Student: The target is a type II toxin-antitoxin system VapC family toxin from Mesorhizobium sp.

Target sequence: MTHSFPTITVETVAEVYVLSRGRGRFLSMGQAICALRKLMPACNATDHELEEILAAACVIHSVPVTFDAKTADGAWLH

Starting nanobody, numbered sequentially: QVQLVESVGGLVQPGDSLRLSCAASGPTSDLVSMAWFRQVPGKEREFVSHIFMEELTNYADSVEGRFTISRDSAKRTVYLQMNTLAPEDTAAYYCAAATYVSPSVARPDKYASWGQGTLVTVSS

Backbone model:
């Protein structure tokens, strides 16, 4: 089967998330990473990679962010 | 379980416009992807349009510039504005939805919920 338009990437999903959820307040990085996992279940990116992608989108769109993401054992991801 | 109900379609003439709506009902909706597909009998379902979180829209090449997808403010209804209709647009139109976005938004198997379809006929 052939499709006729570009594939949606994790970077595009992150940009959309930041624009949709980041207006007028600090974006929670922990919540954003969790949300991206639910939005793209087949995504293979690590939590660290997702944080980098989301942070870049936040910088580009001037969305303030709280770096509150943690690893499974409770350590800060950053 | 989410239920999707399309508006009544219609019989129109070439060059006419028609607006379809699709209302989602049921328990809470985490519907982040909504799409329109169409199907001519004997053929596979064809992607028409997709909207993700009110921000990203995608269109099949055959409808771009003529059709517009949008959502209402409550995010329970998606619309397809179809302008400059032509006989090749005759099909059953289906609304589809998912709680996630797939890289391949044009594939019908990436959508969990479907409407029953509504017939749009453009006479020649």
């Amino acid at each position: 089967m052939t499709h006729s338009f570009p594939t949606i990437t994790v970077e595009t999903v992150a940009e959309v998330y930041v624009l949709s959820r980041g207006r007028g307040r600090f974006l929670s990085m922990g919540q954003a990473i969790c949300a991206l996992r639910k939005l793209m279940p087949a995504c293979n990116a690590t939590d660290h990679e997702l944080e980098e992608i989301l942070a870049a989108a936040c910088v580009i769109h001037s969305v303030p962010v709280t770096f509150d993401a943690k690893t499974a054992d409770g350590a800060w991801l950053h | 379980q989410v239920q999707l109900v399309e508006s009544v379609g219609g019989l129109v003439q070439p060059g006419d416009s028609l607006r379809l709506s699709c209302a989602a009902s049921g328990p809470t909706s985490d519907l982040v992807s909504m799409a329109w597909f169409r199907q001519v009998p004997g053929k596979e379902r064809e992607f028409v349009s997709h909207i993700f979180m009110e921000e990203l829209t995608n269109y099949a090449d055959s409808v771009e510039g003529r059709f517009t997808i949008s959502r209402d403010s409550a995010k329970r209804t998606v619309y397809l504005q179809m302008n400059t209709l032509a006989p090749e647009d005759t099909a059953a139109y289906y609304c589809a939805a998912a709680t996630y976005v797939s890289p391949s938004v044009a594939r019908p198997d990436k959508y969990a919920s479907w409407g029953q379809g509504t017939l749009v006929t453009v006479s020649s």

Tutor: All structures and binding outcomes here are computed, and none comes from an assay.

Student: What do Met53→Phe, Tyr100→Ser, Pro103→Ser and Ala106→Ser do to the nanobody?

Tutor: They are predicted to weaken binding. In the parent sequence, Met53 in CDR2 touches target Val16, while CDR3 residues 100, 103 and 106 meet target Leu39, Pro41, Ile8, Met40 and Phe5. The serines may sacrifice hydrophobic contact, but the mutant has no reliable pose.

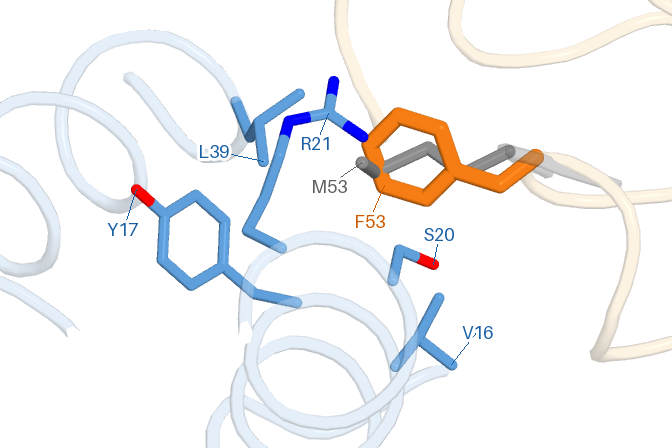
Met53→Phe near target Val16, Tyr17 and Ser20, with old side chains gray, new ones orange and target residues blue. Each close-up shows one of several predicted models, with close polar atoms joined by dashes; the text counts only contacts that most of the models share.

Student: And Val101→Phe with Ala106→Phe, both in CDR3?

Tutor: Predicted binding is weaker, and the placement is uncertain. Val101 lies against target Ile8 and forms a backbone hydrogen bond with target Leu39, so a ring might crowd that close approach.

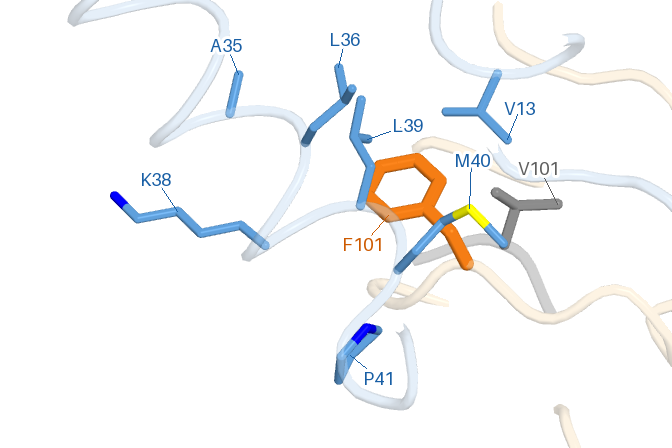
Val101→Phe overlaid on the parent pose, near target Val13, Leu39 and Met40.

Student: What about Glu55→Ile, Pro103→Ala, Ser104→Arg and Ala106→Asp?

Tutor: These are expected to enhance affinity, making this the parent sequence. Ile55 in CDR2 keeps glutamate's contacts with target Val16, Leu19 and Ser20, and plausibly suits that largely nonpolar helix face better. Ala103 loses target Met40 but retains the backbone bond to Ile8. Arg104 grazes target Thr7, and Asp106 stays on Phe5. No substitution can be credited alone.

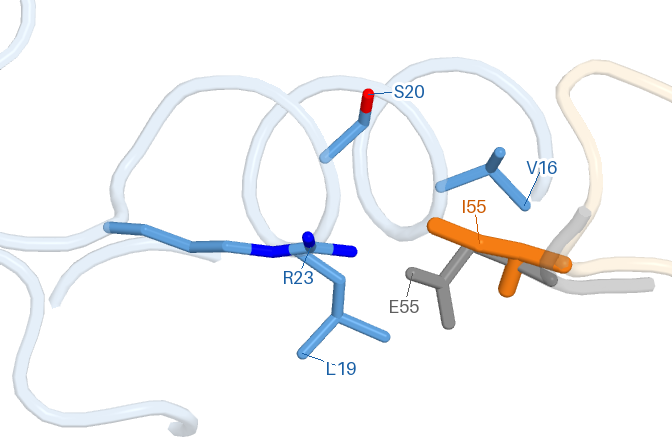
Glu55→Ile beside target Val16, Leu19 and Ser20.

Student: Suppose we add Asn58→Met, Tyr100→Val, Ala103→Tyr and Arg104→Tyr?

Tutor: That mutant is expected to be a much weaker binder. Met58 in CDR2 and the new tyrosines increase contact along the target loop from Pro6 to Thr9, and Val100 keeps target Pro41. Binder Asp106 leaves Phe5, but the contacts hardly explain so large a drop.

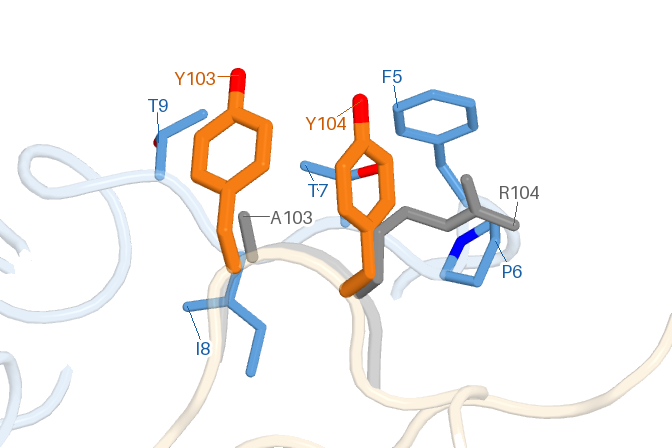
Ala103→Tyr and Arg104→Tyr along target Phe5 to Thr9.

Student: How about Met53→Arg, Arg104→Asn and Asp106→Thr?

Tutor: Predicted binding is far weaker, with no dependable pose. Met53 rests on target Val16 and Leu39, where arginine's charge could be poorly accommodated.

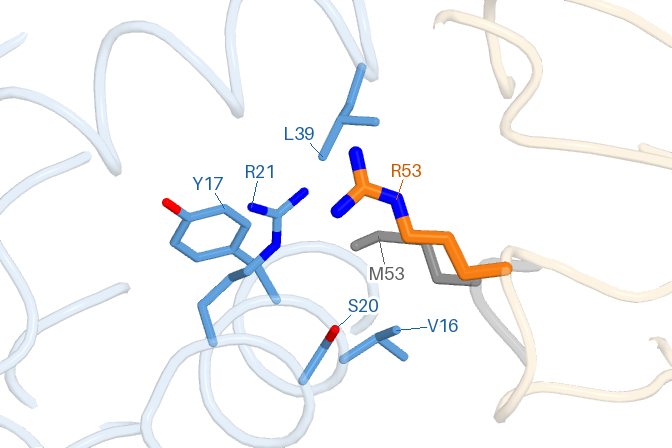
Met53→Arg overlaid on the parent pose, near target Val16, Arg21 and Leu39.

Student: And Leu31→Tyr, Asn58→Gln, Asp106→Ser and Lys110→Gln?

Tutor: The set is computed to be unfavorable. Gln58 reaches target Phe5, but Ser106 lets go of it, and binder Met53 loses target Leu39. Positions 31 in CDR1 and 110 in CDR3 make no lasting contact before or after.

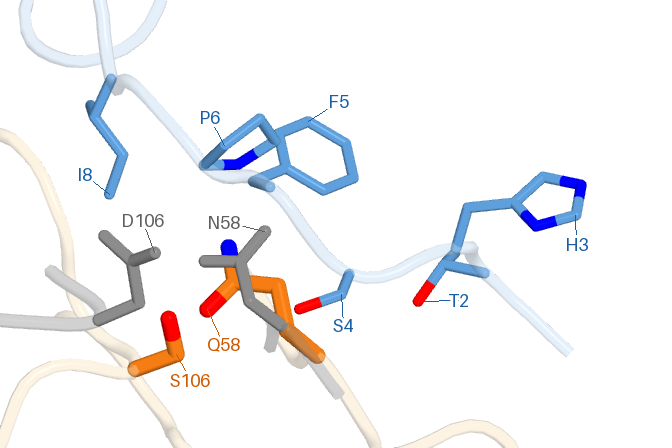
Asn58→Gln and Asp106→Ser near target Phe5 and Pro6.

Student: What happens with Leu56→Phe and Ser102→Asp?

Tutor: The pair is predicted to strengthen binding and is carried forward. In CDR2, Leu56 touches target Thr12, whereas the broader Phe56 also covers Ile8, perhaps filling the space between loop and helix. Asp102 in CDR3 only brushes the target. Binder Phe52 gains Ile8 and Asn58 hydrogen-bonds to the Thr7 backbone, although Ile55 loses Leu19 and Ser20. Binder Arg104 replaces Asp106 on target Phe5.

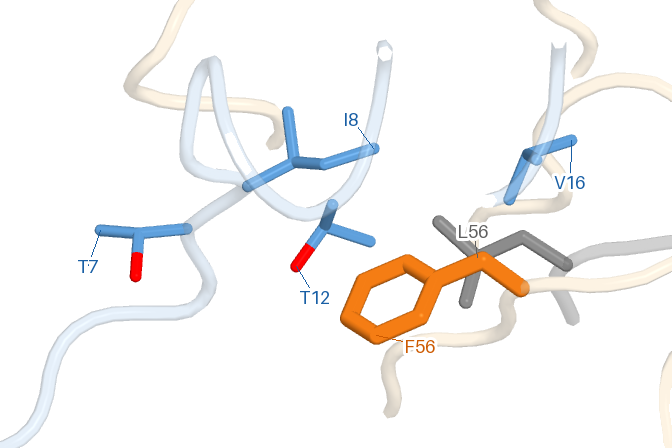
Leu56→Phe beside target Ile8, Thr12 and Val16.

Student: Next, Ile55→Leu, Ala103→Leu and Asp106→Glu?

Tutor: These are expected to reduce affinity sharply. Ala103 bonds to target Ile8 through its backbone and Asp106 sits on target Pro6. Longer side chains might disturb that fit, but the mutant's pose is too uncertain to tell.

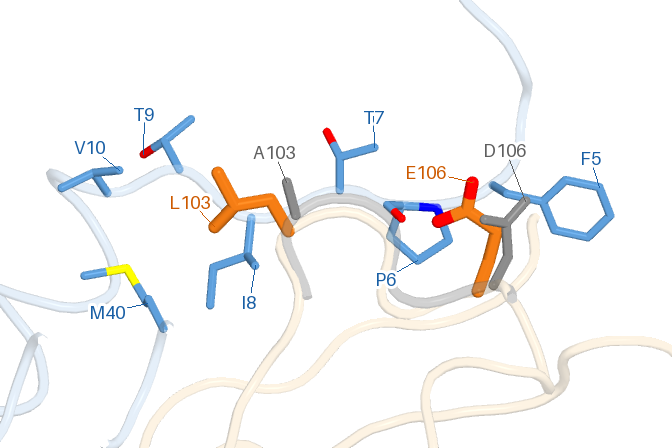
Ala103→Leu and Asp106→Glu near target Phe5, Pro6 and Ile8.

Student: What of Phe56→Asn, Val101→Tyr, Ala103→Leu and Arg104→Gly?

Tutor: Binding is predicted to weaken greatly, and no convincing pose emerges. The substitutions remove the ring on target Ile8 and the side chain on Phe5, while enlarging both CDR3 residues that bond to the target backbone.

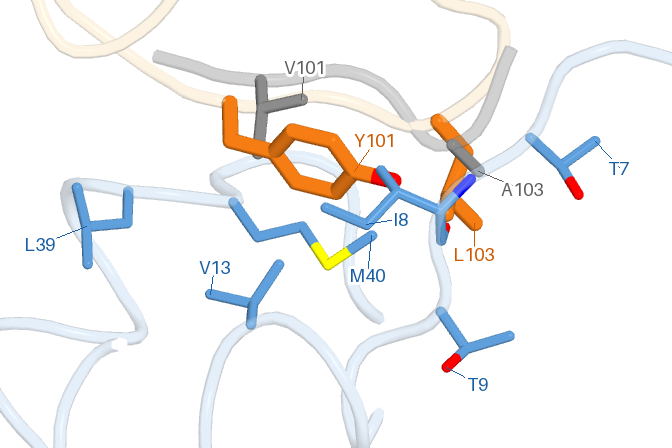
Val101→Tyr and Ala103→Leu overlaid on the parent pose, near target Ile8, Leu39 and Met40.

Student: And Val32→Ser, Ile55→Leu, Phe56→His and Asp106→Leu?

Tutor: They are computed to be strongly unfavorable. Val32 in CDR1 contacts target Leu39, and Phe56 contacts Ile8. Polar replacements probably suit those greasy partners less, though the new contacts are unresolved.

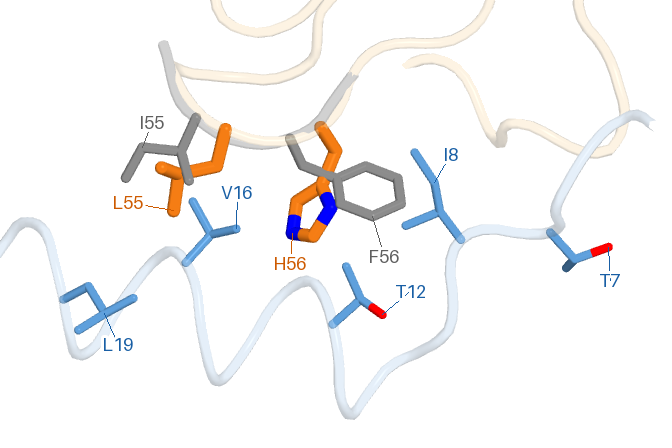
Phe56→His and Ile55→Leu near target Ile8, Thr12 and Val16.

Student: How do Phe56→Ile, Asn58→Leu and Asp102→Thr fare?

Tutor: Predicted binding is much weaker, without a trustworthy pose. Leucine cannot make the side-chain hydrogen bond from Asn58 to target Thr7, which may contribute alongside the lost ring.

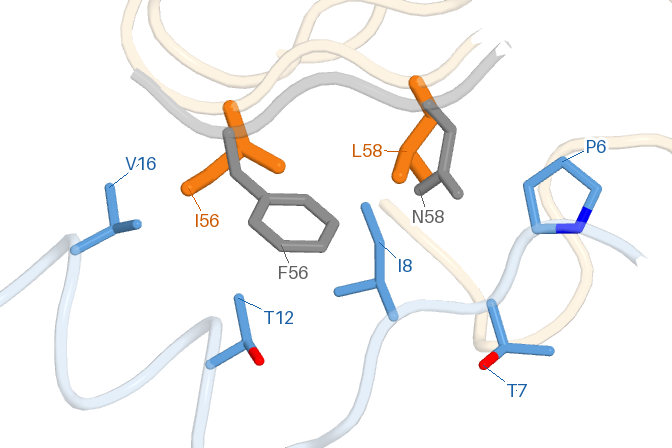
Phe56→Ile and Asn58→Leu near target Pro6, Thr7 and Ile8.

Student: What about Phe52→Leu with Phe56→Tyr?

Tutor: This is expected to be a far weaker binder. Phe52 in CDR2 spans target Ile8, Val13, Val16 and Leu39, but leucine retains only Val16. Tyr56 keeps its partners and adds Val16, yet hydrogen bonds to target Pro6 and Thr7 disappear. Phe52 may be holding the loop and helical contacts together.

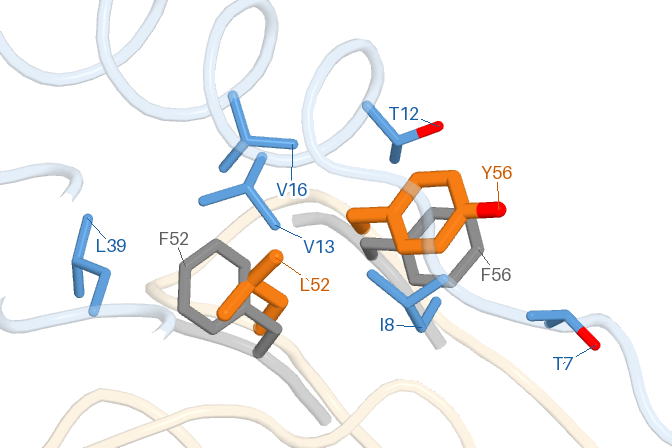
Phe56→Tyr and Phe52→Leu among target Ile8, Val13, Val16 and Leu39.

Student: And Ile55→Tyr with Asp102→Met?

Tutor: Affinity is expected to fall steeply. Tyr55 extends beyond target Val16 to Leu19 and Ser20 and hydrogen-bonds to Arg23, while Met102 only skims Ile8. However, the pose shifts, taking binder Phe52 off Ile8 and breaking the bond from Asn58 to Thr7. The local gain may cost the wider fit.

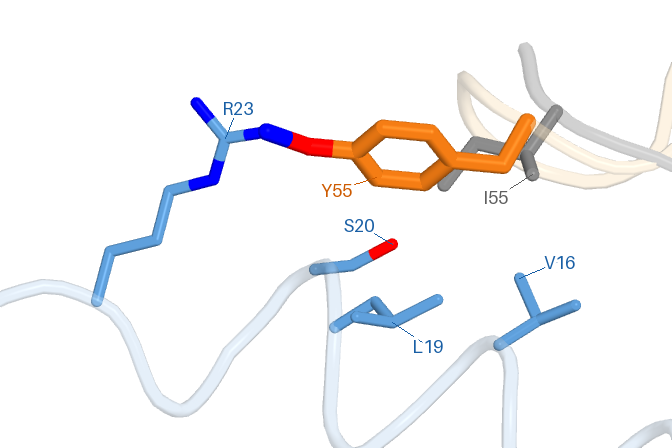
Ile55→Tyr beside target Val16, Leu19, Ser20 and Arg23.

Student: What do Glu54→Asp, Val105→Leu and Ala112→Glu do?

Tutor: They are computed to be favorable, giving a new parent sequence. Leu105 in CDR3 preserves valine's backbone bond to target Pro6 and its contacts with Pro6 and Ile8, and adds Thr7. Binder Ile55 regains target Leu19. Positions 54 and 112 make no steady contact, so leucine's reach is a plausible but unproven cause.

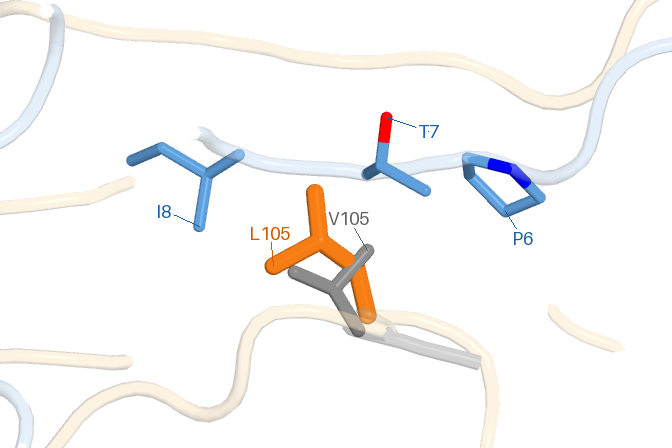
Val105→Leu against target Pro6, Thr7 and Ile8.

Student: Then Phe56→Leu, Tyr100→Ser and Arg104→Asn?

Tutor: Predicted binding is weaker. Leu56 trades target Thr12 for Val16, and Asn104 lacks arginine's contact with Phe5. Ser100 keeps target Pro41 and adds Leu39, but binder Asn58 and Val101 lose Pro6 and Ile8 respectively, suggesting a looser hold on the loop.

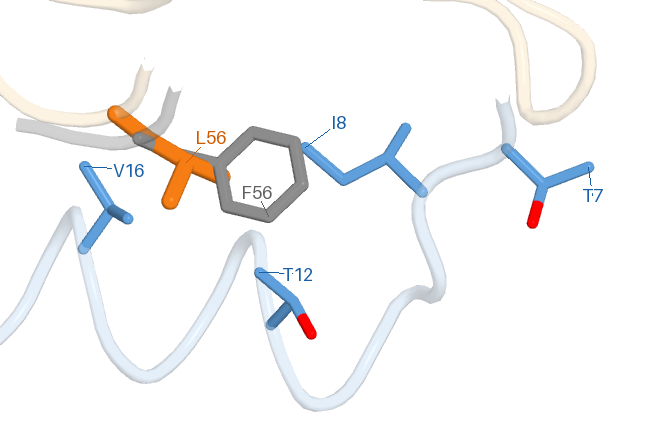
Phe56→Leu near target Ile8, Thr12 and Val16.

Student: How about Phe52→Ile, Ala103→Lys and Leu105→Ile?

Tutor: These are predicted to weaken binding. Ile52, like leucine there, holds only target Val16. Lys103 keeps the backbone bond to Ile8, but Ile105 loses the one to Pro6 and touches only Ile8. Both the hydrophobic center and the loop pairing appear to suffer.

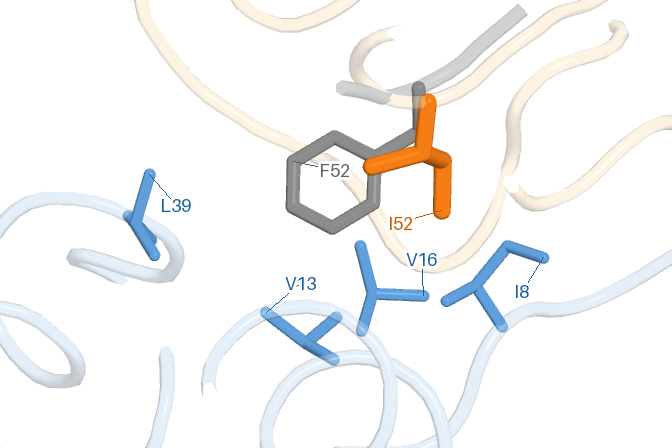
Phe52→Ile among target Ile8, Val13, Val16 and Leu39.

Student: And Phe56→Ile, Arg104→Tyr and Asp106→Ser?

Tutor: The combination is computed to be highly unfavorable. Ile56 keeps target Ile8 and Thr12 and adds Val16, so the trouble may lie elsewhere. Tyr104 loses target Phe5, Ser106 gives up Pro6, and binder Phe52 slips off Leu39.

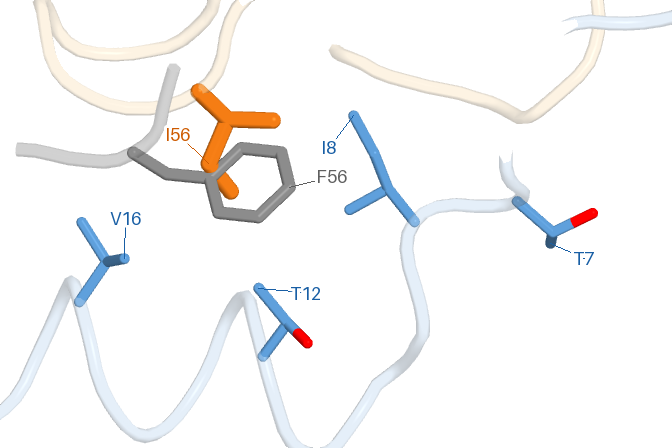
Phe56→Ile near target Ile8, Thr12 and Val16.

Student: What about Phe56→Ile with Tyr100→Gly and Asp102→Pro?

Tutor: A much weaker binder is expected, with its placement unresolved. Glycine removes the side chain resting on target Pro41, and proline may distort CDR3 between the backbone bonds at 101 and 103.

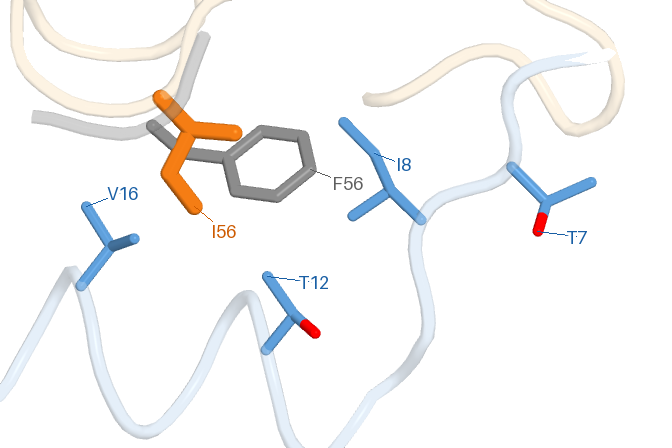
Phe56→Ile beside target Thr7, Ile8 and Thr12.

Student: And Phe52→Tyr, Asp102→Glu, Arg104→Ser and Leu105→Met?

Tutor: These are expected to reduce affinity greatly. The pose moves, and Tyr52 keeps only target Ile8, perhaps because its hydroxyl suits the nonpolar patch poorly. Glu102 reaches target Ala42 and Ser104 keeps Phe5, but Met105 loses the backbone bond to Pro6.

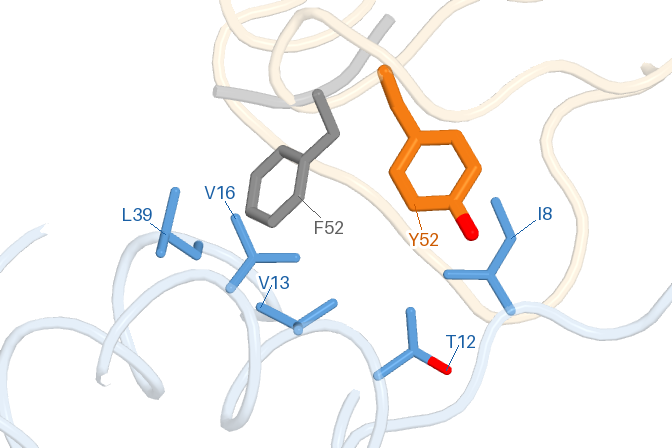
Phe52→Tyr among target Ile8, Val13, Val16 and Leu39.

Student: Which design is best overall?

Tutor: The one carrying Glu54→Asp, Glu55→Ile, Leu56→Phe, Ser102→Asp, Pro103→Ala, Ser104→Arg, Val105→Leu, Ala106→Asp and Ala112→Glu. Its predicted binding is far stronger than the starting nanobody's, with moderate confidence in the interface.

Final sequence: QVQLVESVGGLVQPGDSLRLSCAASGPTSDLVSMAWFRQVPGKEREFVSHIFMDIFTNYADSVEGRFTISRDSAKRTVYLQMNTLAPEDTAAYYCAAATYVDARLDRPDKYESWGQGTLVTVSS

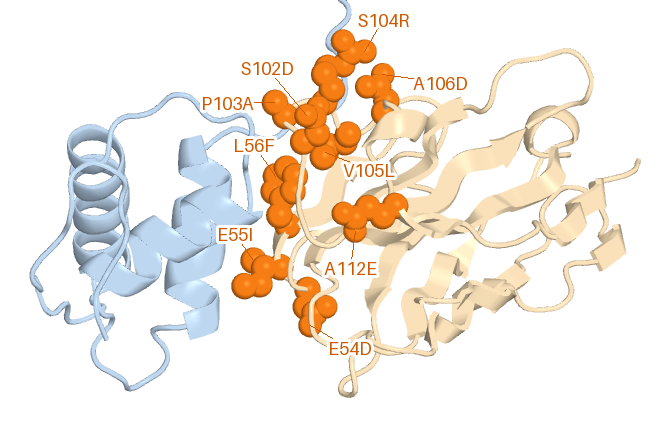
The final complex, with the target pale blue, the binder pale orange and side chains that differ from the start as orange spheres.

Student: So what does this target want from a binder?

Tutor: The predictions favor hydrophobic coverage of target Ile8, Val13, Val16 and Leu39, centered on binder Phe52 and flanked by Val32 and Met53. Ile55 suits the helix at Val16 and Leu19, and Phe56 bridges Ile8 and Thr12. In CDR3, they favor compact Val101 and Ala103 and a longer aliphatic Leu105, whose backbones bond to target Leu39, Ile8 and Pro6 respectively. Around the edges, binder Tyr100 meets Pro41, Arg104 meets Phe5, and Asn58, Asp106 and framework Phe47 meet Pro6.

They argue against replacing Phe52 or Phe56, adding bulk at 101 or 103, putting polar groups on the hydrophobic patch, or gaining contacts at the expense of the overall pose. Since every mutant combines substitutions, each preference remains an inference.